Biochemist: A tryptophan stands out among the aromatic strands of this site on Clostridium neonatale autolysin. The target sequence is: MQTGWIKDNERWYFLSQSGDMKTGWQYIDGAWYYLNEESDGYMGVMKTGWVYTGGKWYLLSESGKMNTGWIQDNGKWYYLNENGSMAVNTTVDGYSIGAYGSLL

Our 75-residue minibinder starts as: QSFLEMLKNESKSNPRMRNLLEMMQNMMEMAKSAGDEEMIKELEEAVKKAKNSEEFYREMQKLFKKMMSKDPKQQ

Folding the sequences together gives this model.
Amino acid sequence: MQTGWIKDNERWYFLSQSGDMKTGWQYIDGAWYYLNEESDGYMGVMKTGWVYTGGKWYLLSESGKMNTGWIQDNGKWYYLNENGSMAVNTTVDGYSIGAYGSLL
Amino acid sequence: QSFLEMLKNESKSNPRMRNLLEMMQNMMEMAKSAGDEEMIKELEEAVKKAKNSEEFYREMQKLFKKMMSKDPKQQ
């Protein structure tokens, strides 16, 4: 029986101490991860990139960790609040952020 | 019953369907706030053509990537 992080067919999953596959937001080793909740054949897969859940957009790093603060993605700057959610239509540290979340 | 009507009904008791509906609604709000007429049209067409939630979710992800690729210029 495997526990913890496992890699299967280039996808990462997280198993509880009892071997159960975790889904949703999980706090693991000091960082937040989002494990796929969709019944789409990829349930439990660690998400990377942009994810919509709980009414908000989040940006997960290539290692799956939730970003906070100023982050550059695909050449554009974004601000992720302390809870990880993307800021939109607002001003942060004197910088204007547009409707799509990127620095104007 | 249209896909949108089905999605609205299922969202009353199914958190995954509610998340999908809210995702689409949020993307539409972003597109309208940005004045992105092309994206508004694409979102509307995606809803009209949708056959099931799995395909619709994949289409929403595709359109979100397109939104993120656009120039954030103010005019």
């Amino acid at each position: 029986m495997q526990t913890g992080w496992i890699k299967d067919n280039e996808r990462w999953y997280f198993l509880s101490q009892s071997g159960d596959m975790k889904t949703g937001w999980q706090y693991i080793d000091g960082a937040w991860y989002y494990l796929n909740e969709e019944s789409d054949g990829y349930m439990g897969v660690m998400k990377t990139g942009w994810v919509y859940t709980g009414g908000k957009w989040y940006l997960l790093s290539e290692s799956g960790k939730m970003n906070t603060g100023w982050i550059q993605d695909n050449g554009k700057w974004y601000y992720l609040n302390e809870n990880g959610s993307m800021a939109v239509n607002t001003t942060v540290d004197g910088y204007s952020i547009g409707a799509y979340g990127s620095l104007l | 019953q249209s896909f949108l009507e089905m999605l609205k009904n299922e969202s009353k008791s199914n958190p995954r369907m509610r998340n999908l509906l809210e995702m689409m609604q949020n993307m539409m709000e972003m597109a309208k706030s940005a004045g992105d007429e092309e994206m508004i049209k694409e979102l509307e067409e995606a809803v009209k053509k949708a056959k099931n939630s799995e395909e619709f979710y994949r289409e929403m992800q595709k359109l979100f990537k397109k939104m993120m690729s656009k120039d954030p210029k103010q005019q």

Structural biologist: The structures and binding outcomes here all come from computation, not measurement. That tryptophan is the target's W57. Every replacement is in the binder, and each mutant is compared with the parent, the best design so far.

Biochemist: What about D36->I with P72->M?

Structural biologist: Loop residue D36 hydrogen-bonds to and rests against target Y100, while P72 grazes the target's tail. Predicted binding is much weaker, with no reliable pose. Isoleucine cannot make that side-chain bond, which may contribute.

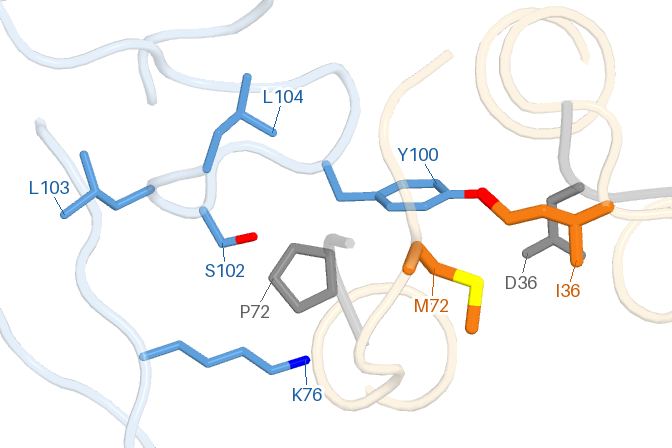
D36->I and P72->M near target Y100 and L104, with old side chains gray, new ones orange and target residues blue. Only one of the repeated predictions is pictured each time, with dashes for its possible hydrogen bonds; the text goes by what most predictions agree on, which may be fewer bonds.

Biochemist: And E54->Y with Q61->M, in helix 4?

Structural biologist: E54 and Q61 only brush target D40 and K47, respectively. Predicted affinity increases greatly, making this the parent. Y54 finds no lasting contact, but M61 lies against target W57. A flexible, nonpolar chain plausibly suits that ring, though neither replacement is tested alone.

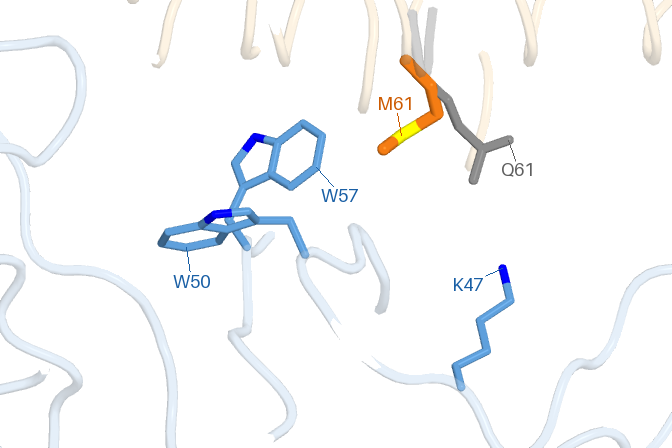
Q61->M beside target K47, W50 and W57.

Biochemist: What happens with M39->F and M61->I?

Structural biologist: M39, in helix 3, skims target Y100, and M61 leans on target W57. The pair is expected to hurt badly, and no convincing pose emerges. Branched isoleucine may lack methionine's reach, or phenylalanine may crowd its neighbours.

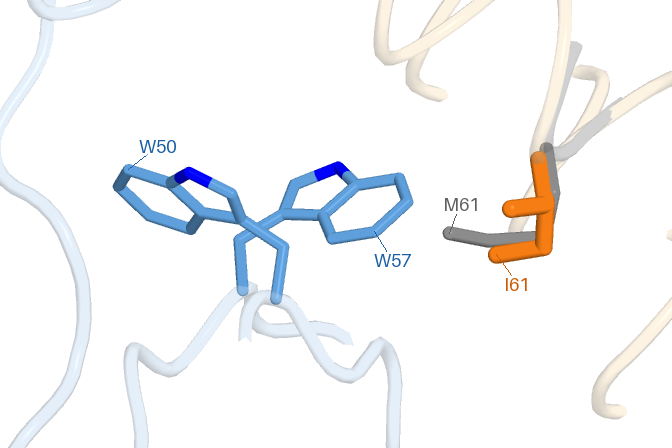
M61->I near target W50 and W57.

Biochemist: How about F64->V with Q74->K?

Structural biologist: F64 sits against target W50 and W57; Q74, in the binder's tail, has no steady partner. Predicted affinity decreases. V64 still touches both tryptophans and K74 stays free. Binder M68 gains target Y78's backbone and M86 but loses Y100, while binder M61 loses target W57. Valine may be too small to preserve the surrounding fit.

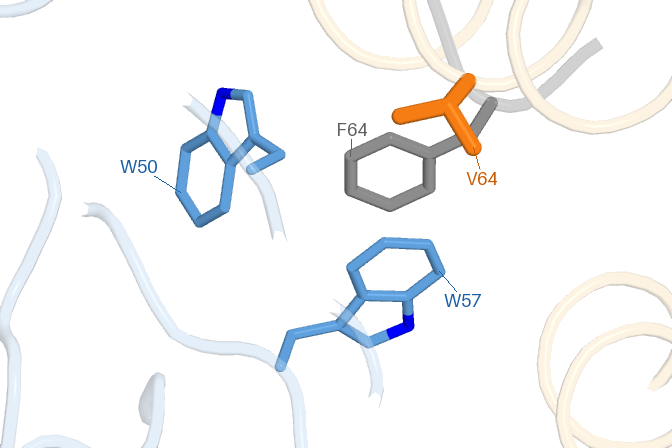
F64->V against target W50 and W57.

Biochemist: What of R16->W, N26->W and A34->L, in helix 2?

Structural biologist: R16 touches target E38, N26 lies on target Y52 and hydrogen-bonds to W57, and A34 meets target Y100. These are predicted to diminish binding sharply, leaving the pose uncertain. The added bulk may not fit.

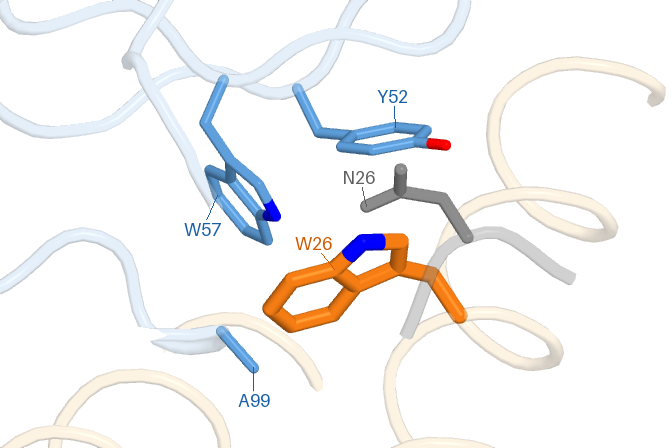
N26->W near target Y52, W57 and A99.

Biochemist: And Y57->R with F64->W?

Structural biologist: Binder Y57 grazes target K47, and F64 covers the tryptophan pair. Predicted binding is about the same, so the parent stays. R57 forms a salt bridge with target E38; W64 keeps both tryptophans and adds target M86. Another aromatic seems acceptable, but extra contacts need not bring a gain.

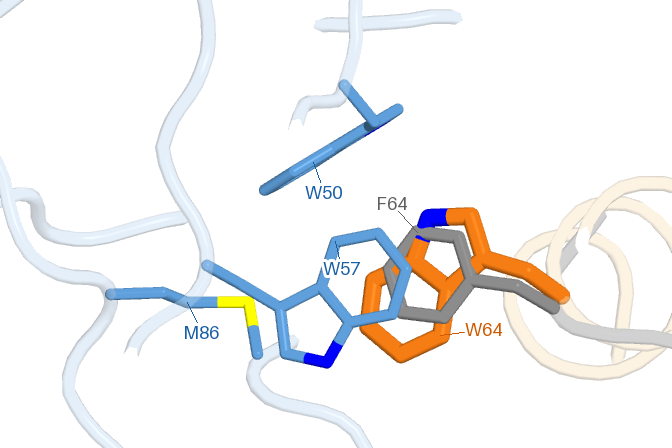
F64->W among target W50, W57 and M86.

Biochemist: What do N26->S, M30->K and S69->N do?

Structural biologist: N26 engages target Y52 and W57, M30 rests on target Y100, and S69 skims target K76. They are expected to reduce affinity greatly, and the binder has no dependable placement. Serine may fall short of the tryptophan, and lysine may bring charge into a nonpolar contact.

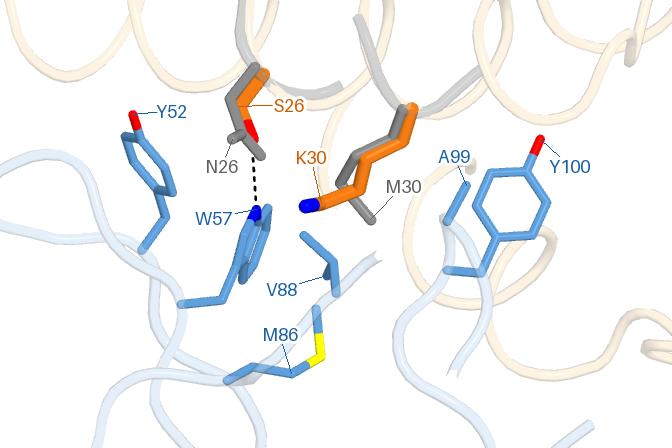
N26->S and M30->K near target Y52, W57 and Y100.

Biochemist: Suppose we combine E22->Y, M67->R and P72->A?

Structural biologist: E22 contacts target Y52, including through a backbone hydrogen bond. M67 touches target Y100, and P72 brushes target S102 and L104. Predicted affinity falls steeply. Y22 retains its contacts, R67 keeps Y100 and adds a backbone bond to target K76, and A72 comes free. The contacts do not readily explain so large a drop.

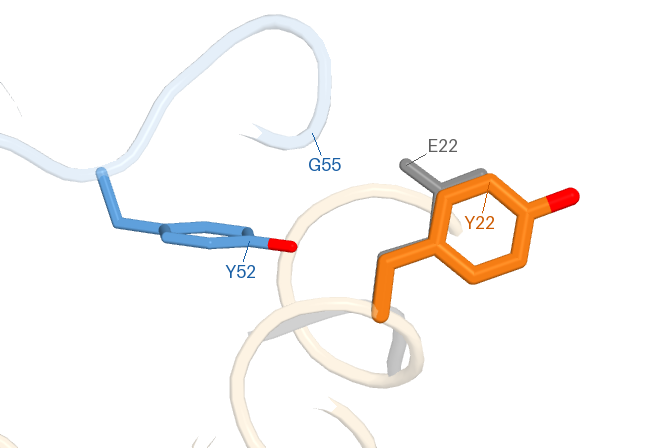
E22->Y beside target Y52 and G55.

Biochemist: And F64->R, S69->N and Q74->E?

Structural biologist: F64 spans target W50 and W57, S69 grazes target K76, and Q74 is unengaged. This mutant is expected to hurt considerably. R64 touches target W57 and M86 but loses W50, and binder M68 leaves target Y100. N69 hydrogen-bonds to target N74, while E74 stays free. A charged group probably replaces the aromatic ring poorly.

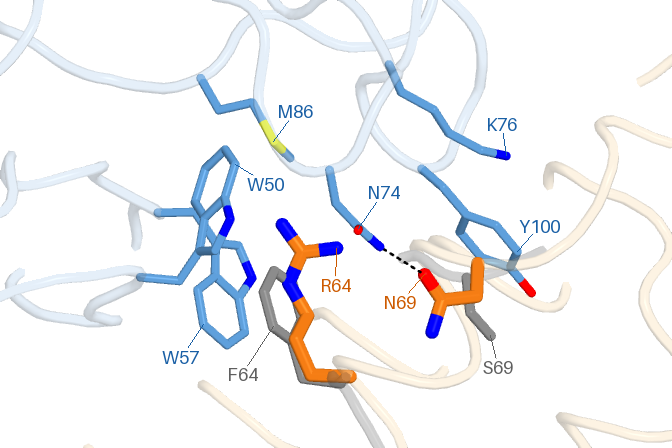
F64->R and S69->N near target W50, W57, N74 and M86.

Biochemist: What about M23->A with P72->R?

Structural biologist: M23 lies across target Y52 and W57; P72 just reaches target S102 and L104. Predicted binding is far weaker, without a trustworthy pose. Alanine could leave a gap between the rings, although the lost proline may also matter.

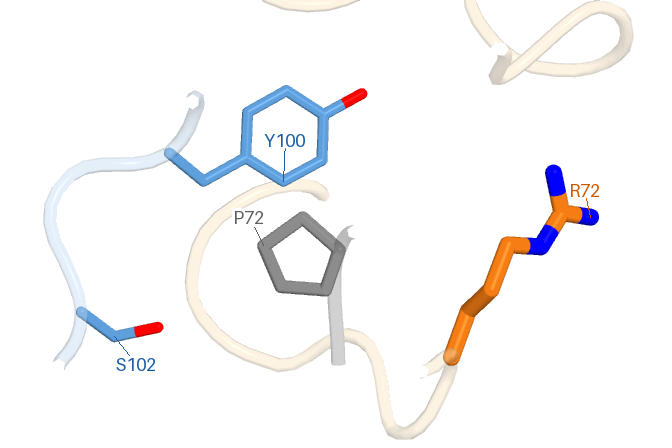
P72->R near target Y100 and S102, with the mutant laid onto the parent's pose.

Biochemist: How does M61->N with D71->W fare?

Structural biologist: M61 contacts target W57, and loop residue D71 skims target K76. Together they are predicted to diminish binding severely, and the pose is unresolved. Short, polar asparagine may cover the tryptophan poorly, but the new bulk at 71 is another candidate.

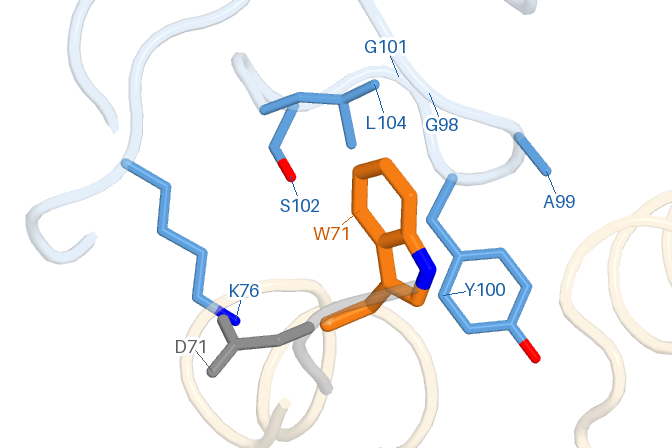
D71->W near target K76, Y100 and L104.

Biochemist: And A31->M, Y54->R and M68->L?

Structural biologist: A31 hardly reaches target Y100, Y54 has no stable partner, and M68 nestles among target W50, Y78 and Y100. These are expected to enhance affinity, and all enter the parent. M31 now rests on Y100, L68 keeps its aromatic neighbours and adds a backbone bond to target K76, and R54 remains free. Binder M61 also gains target W50. Fuller nonpolar packing is a plausible cause, though the credit cannot be divided.

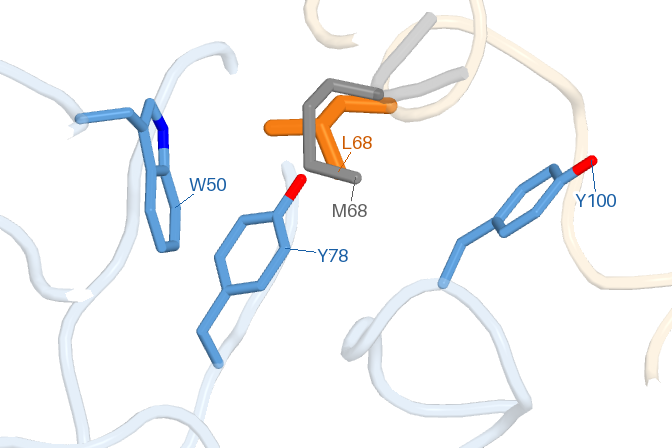
M68->L among target W50, Y78 and Y100.

Biochemist: What about S33->A with Q74->N?

Structural biologist: S33 hydrogen-bonds to target N89, while Q74 has no steady contact. Predicted affinity is essentially unchanged, and the parent stands. A33 only brushes target N89 and A99, and binder N74 is free. Binder K70 gains target Y100, and binder Q75 bonds to the backbone of target A99 and Y100. The serine's bond seems dispensable, unless those contacts compensate.

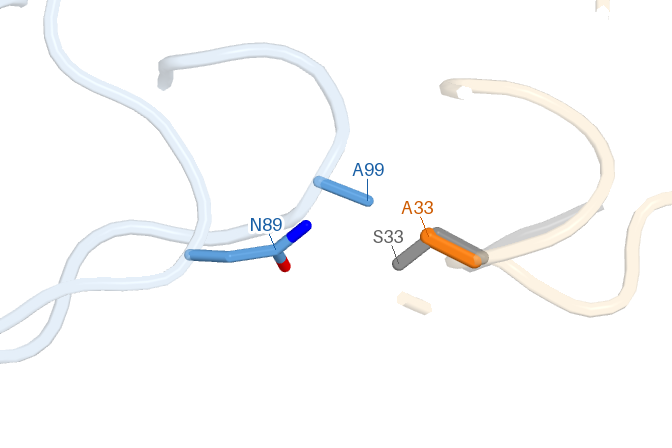
S33->A beside target N89 and A99.

Biochemist: And R16->Y, N19->H and S69->Q?

Structural biologist: R16 touches target E38, N19 bonds to target Y52's backbone, and S69's backbone bonds to target K76. Predicted binding holds level, so none is kept. Y16 meets target E38 and D40, H19 bonds to E38 and touches Y52, and Q69 merely grazes target N74 and K76. Binder K70 gains target Y100 as binder E22 loses its packing against Y52. Gains and losses may cancel.

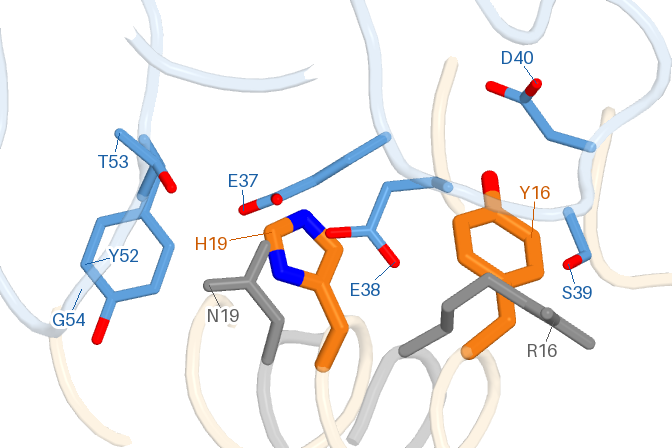
R16->Y and N19->H near target E38, D40 and Y52.

Biochemist: What if R16->Y comes with M39->I and P72->A?

Structural biologist: R16 lies along target E38, M39 skims target Y100, and P72 now rests on target L104. This combination is expected to hurt. All the new side chains make only glancing contact, and binder M31 and D36 no longer press against Y100. Since Y16 is tolerated in the previous mutant, suspicion leans toward the other replacements.

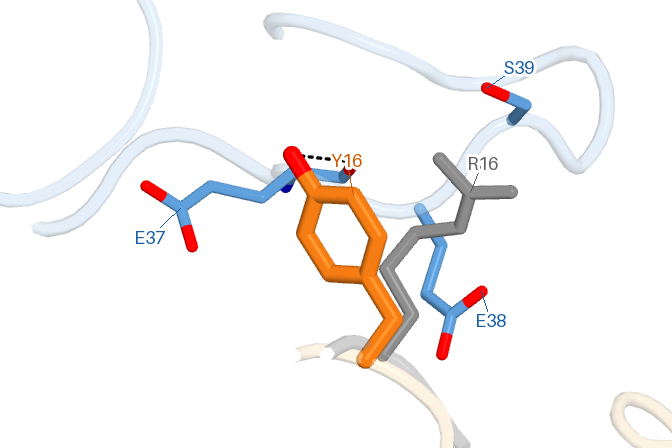
R16->Y beside target E37, E38 and S39.

Biochemist: How about M23->W with M31->V?

Structural biologist: M23 contacts target Y52 and W57, and M31 contacts target Y100. Predicted affinity decreases drastically, with no credible pose. Tryptophan may overfill a space where alanine may be too small, and valine may not reach Y100.

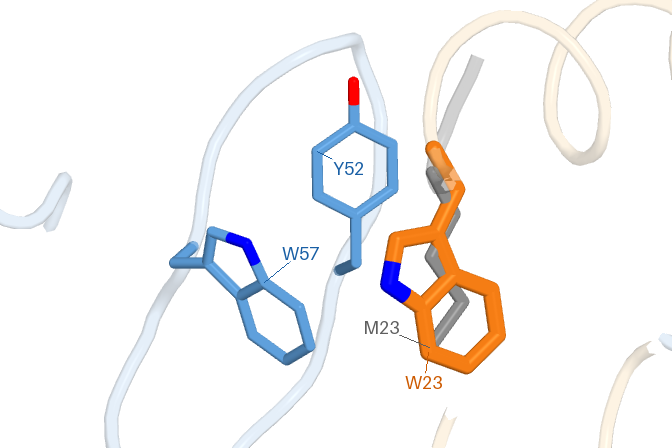
M23->W near target Y52 and W57.

Biochemist: And S69->P with Q75->E?

Structural biologist: S69, in helix 4, makes a backbone bond to target K76; Q75 has no lasting partner. Predicted binding is much weaker, and no pose is well supported. Proline lacks a backbone NH and could distort the helix end.

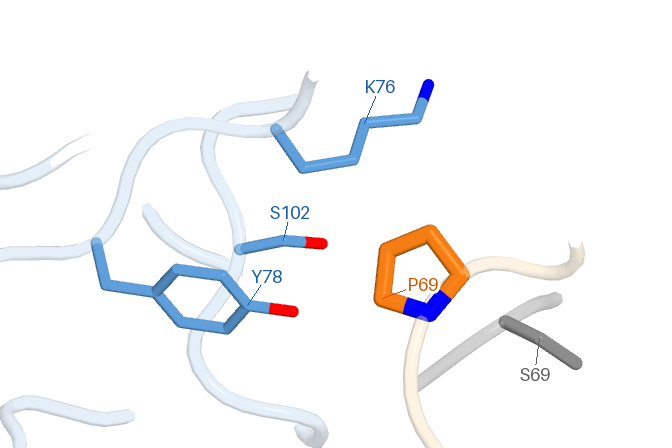
S69->P near target K76, Y78 and S102.

Biochemist: What of Y57->W with P72->R?

Structural biologist: Binder Y57 now hydrogen-bonds to target K47, and P72 lies against target L104. The pair is expected to reduce affinity heavily. The new tryptophan has no steady contact, and R72 only grazes L104. Every mutant lacking P72 fares worse in the predictions, suggesting its rigidity helps, though it is never replaced alone.

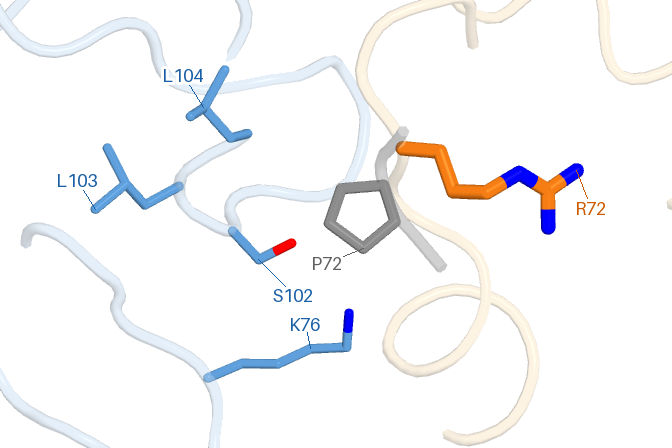
P72->R near target K76, S102 and L104.

Biochemist: And Y57->E with Q74->N?

Structural biologist: Y57 bonds to target K47, and Q74 is unattached. Predicted affinity hardly moves, so the parent remains. E57 only brushes K47, and binder N74 stays free. That hydrogen bond appears optional, and either charge seems tolerable at binder position 57.

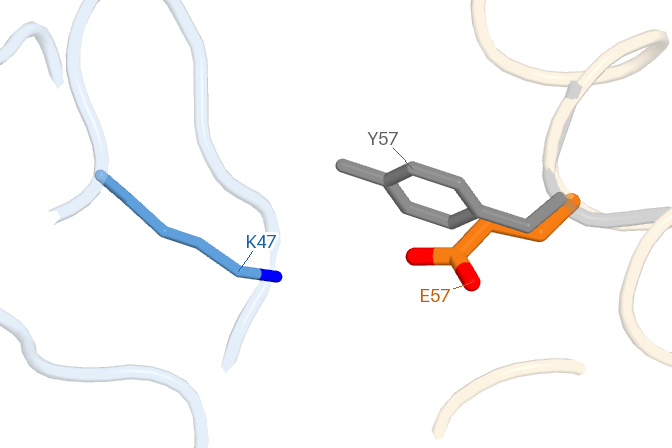
Y57->E beside target K47.

Biochemist: Which design is best overall?

Structural biologist: The one carrying A31->M, E54->R, Q61->M and M68->L. Its interface is confidently modelled, and predicted binding is far stronger than at the start. Its sequence is: QSFLEMLKNESKSNPRMRNLLEMMQNMMEMMKSAGDEEMIKELEEAVKKAKNSREFYREMMKLFKKMLSKDPKQQ

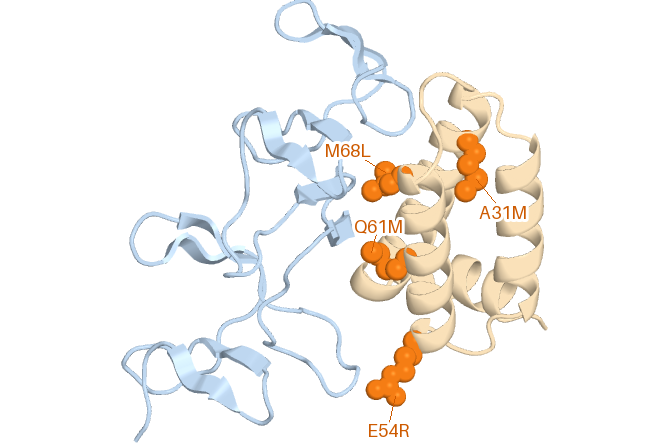
The whole final complex, with the target pale blue, the binder pale orange and side chains that differ from the start as orange spheres.

Biochemist: So what does this target want?

Structural biologist: The predictions favor nonpolar cover for its aromatic rings. On binder helix 4, that means methionine at 61 and an aromatic at 64 against target W50 and W57, with leucine at 68 among target W50, Y78 and Y100. Binder methionines at 23 and 27 meet target W57, and those at 30, 31 and 67 meet target Y100. The favored designs also keep binder N26 and D36 for hydrogen bonds, a small residue at 34, and P72. Binder positions 19, 33, 57 and 74 look more forgiving.

The predictions disfavor charge at 30, 64 or 67, large size changes at 23 or 26, shorter side chains at 61 or 64, and proline at 69. Because the replacements always come in groups, each preference remains an inference.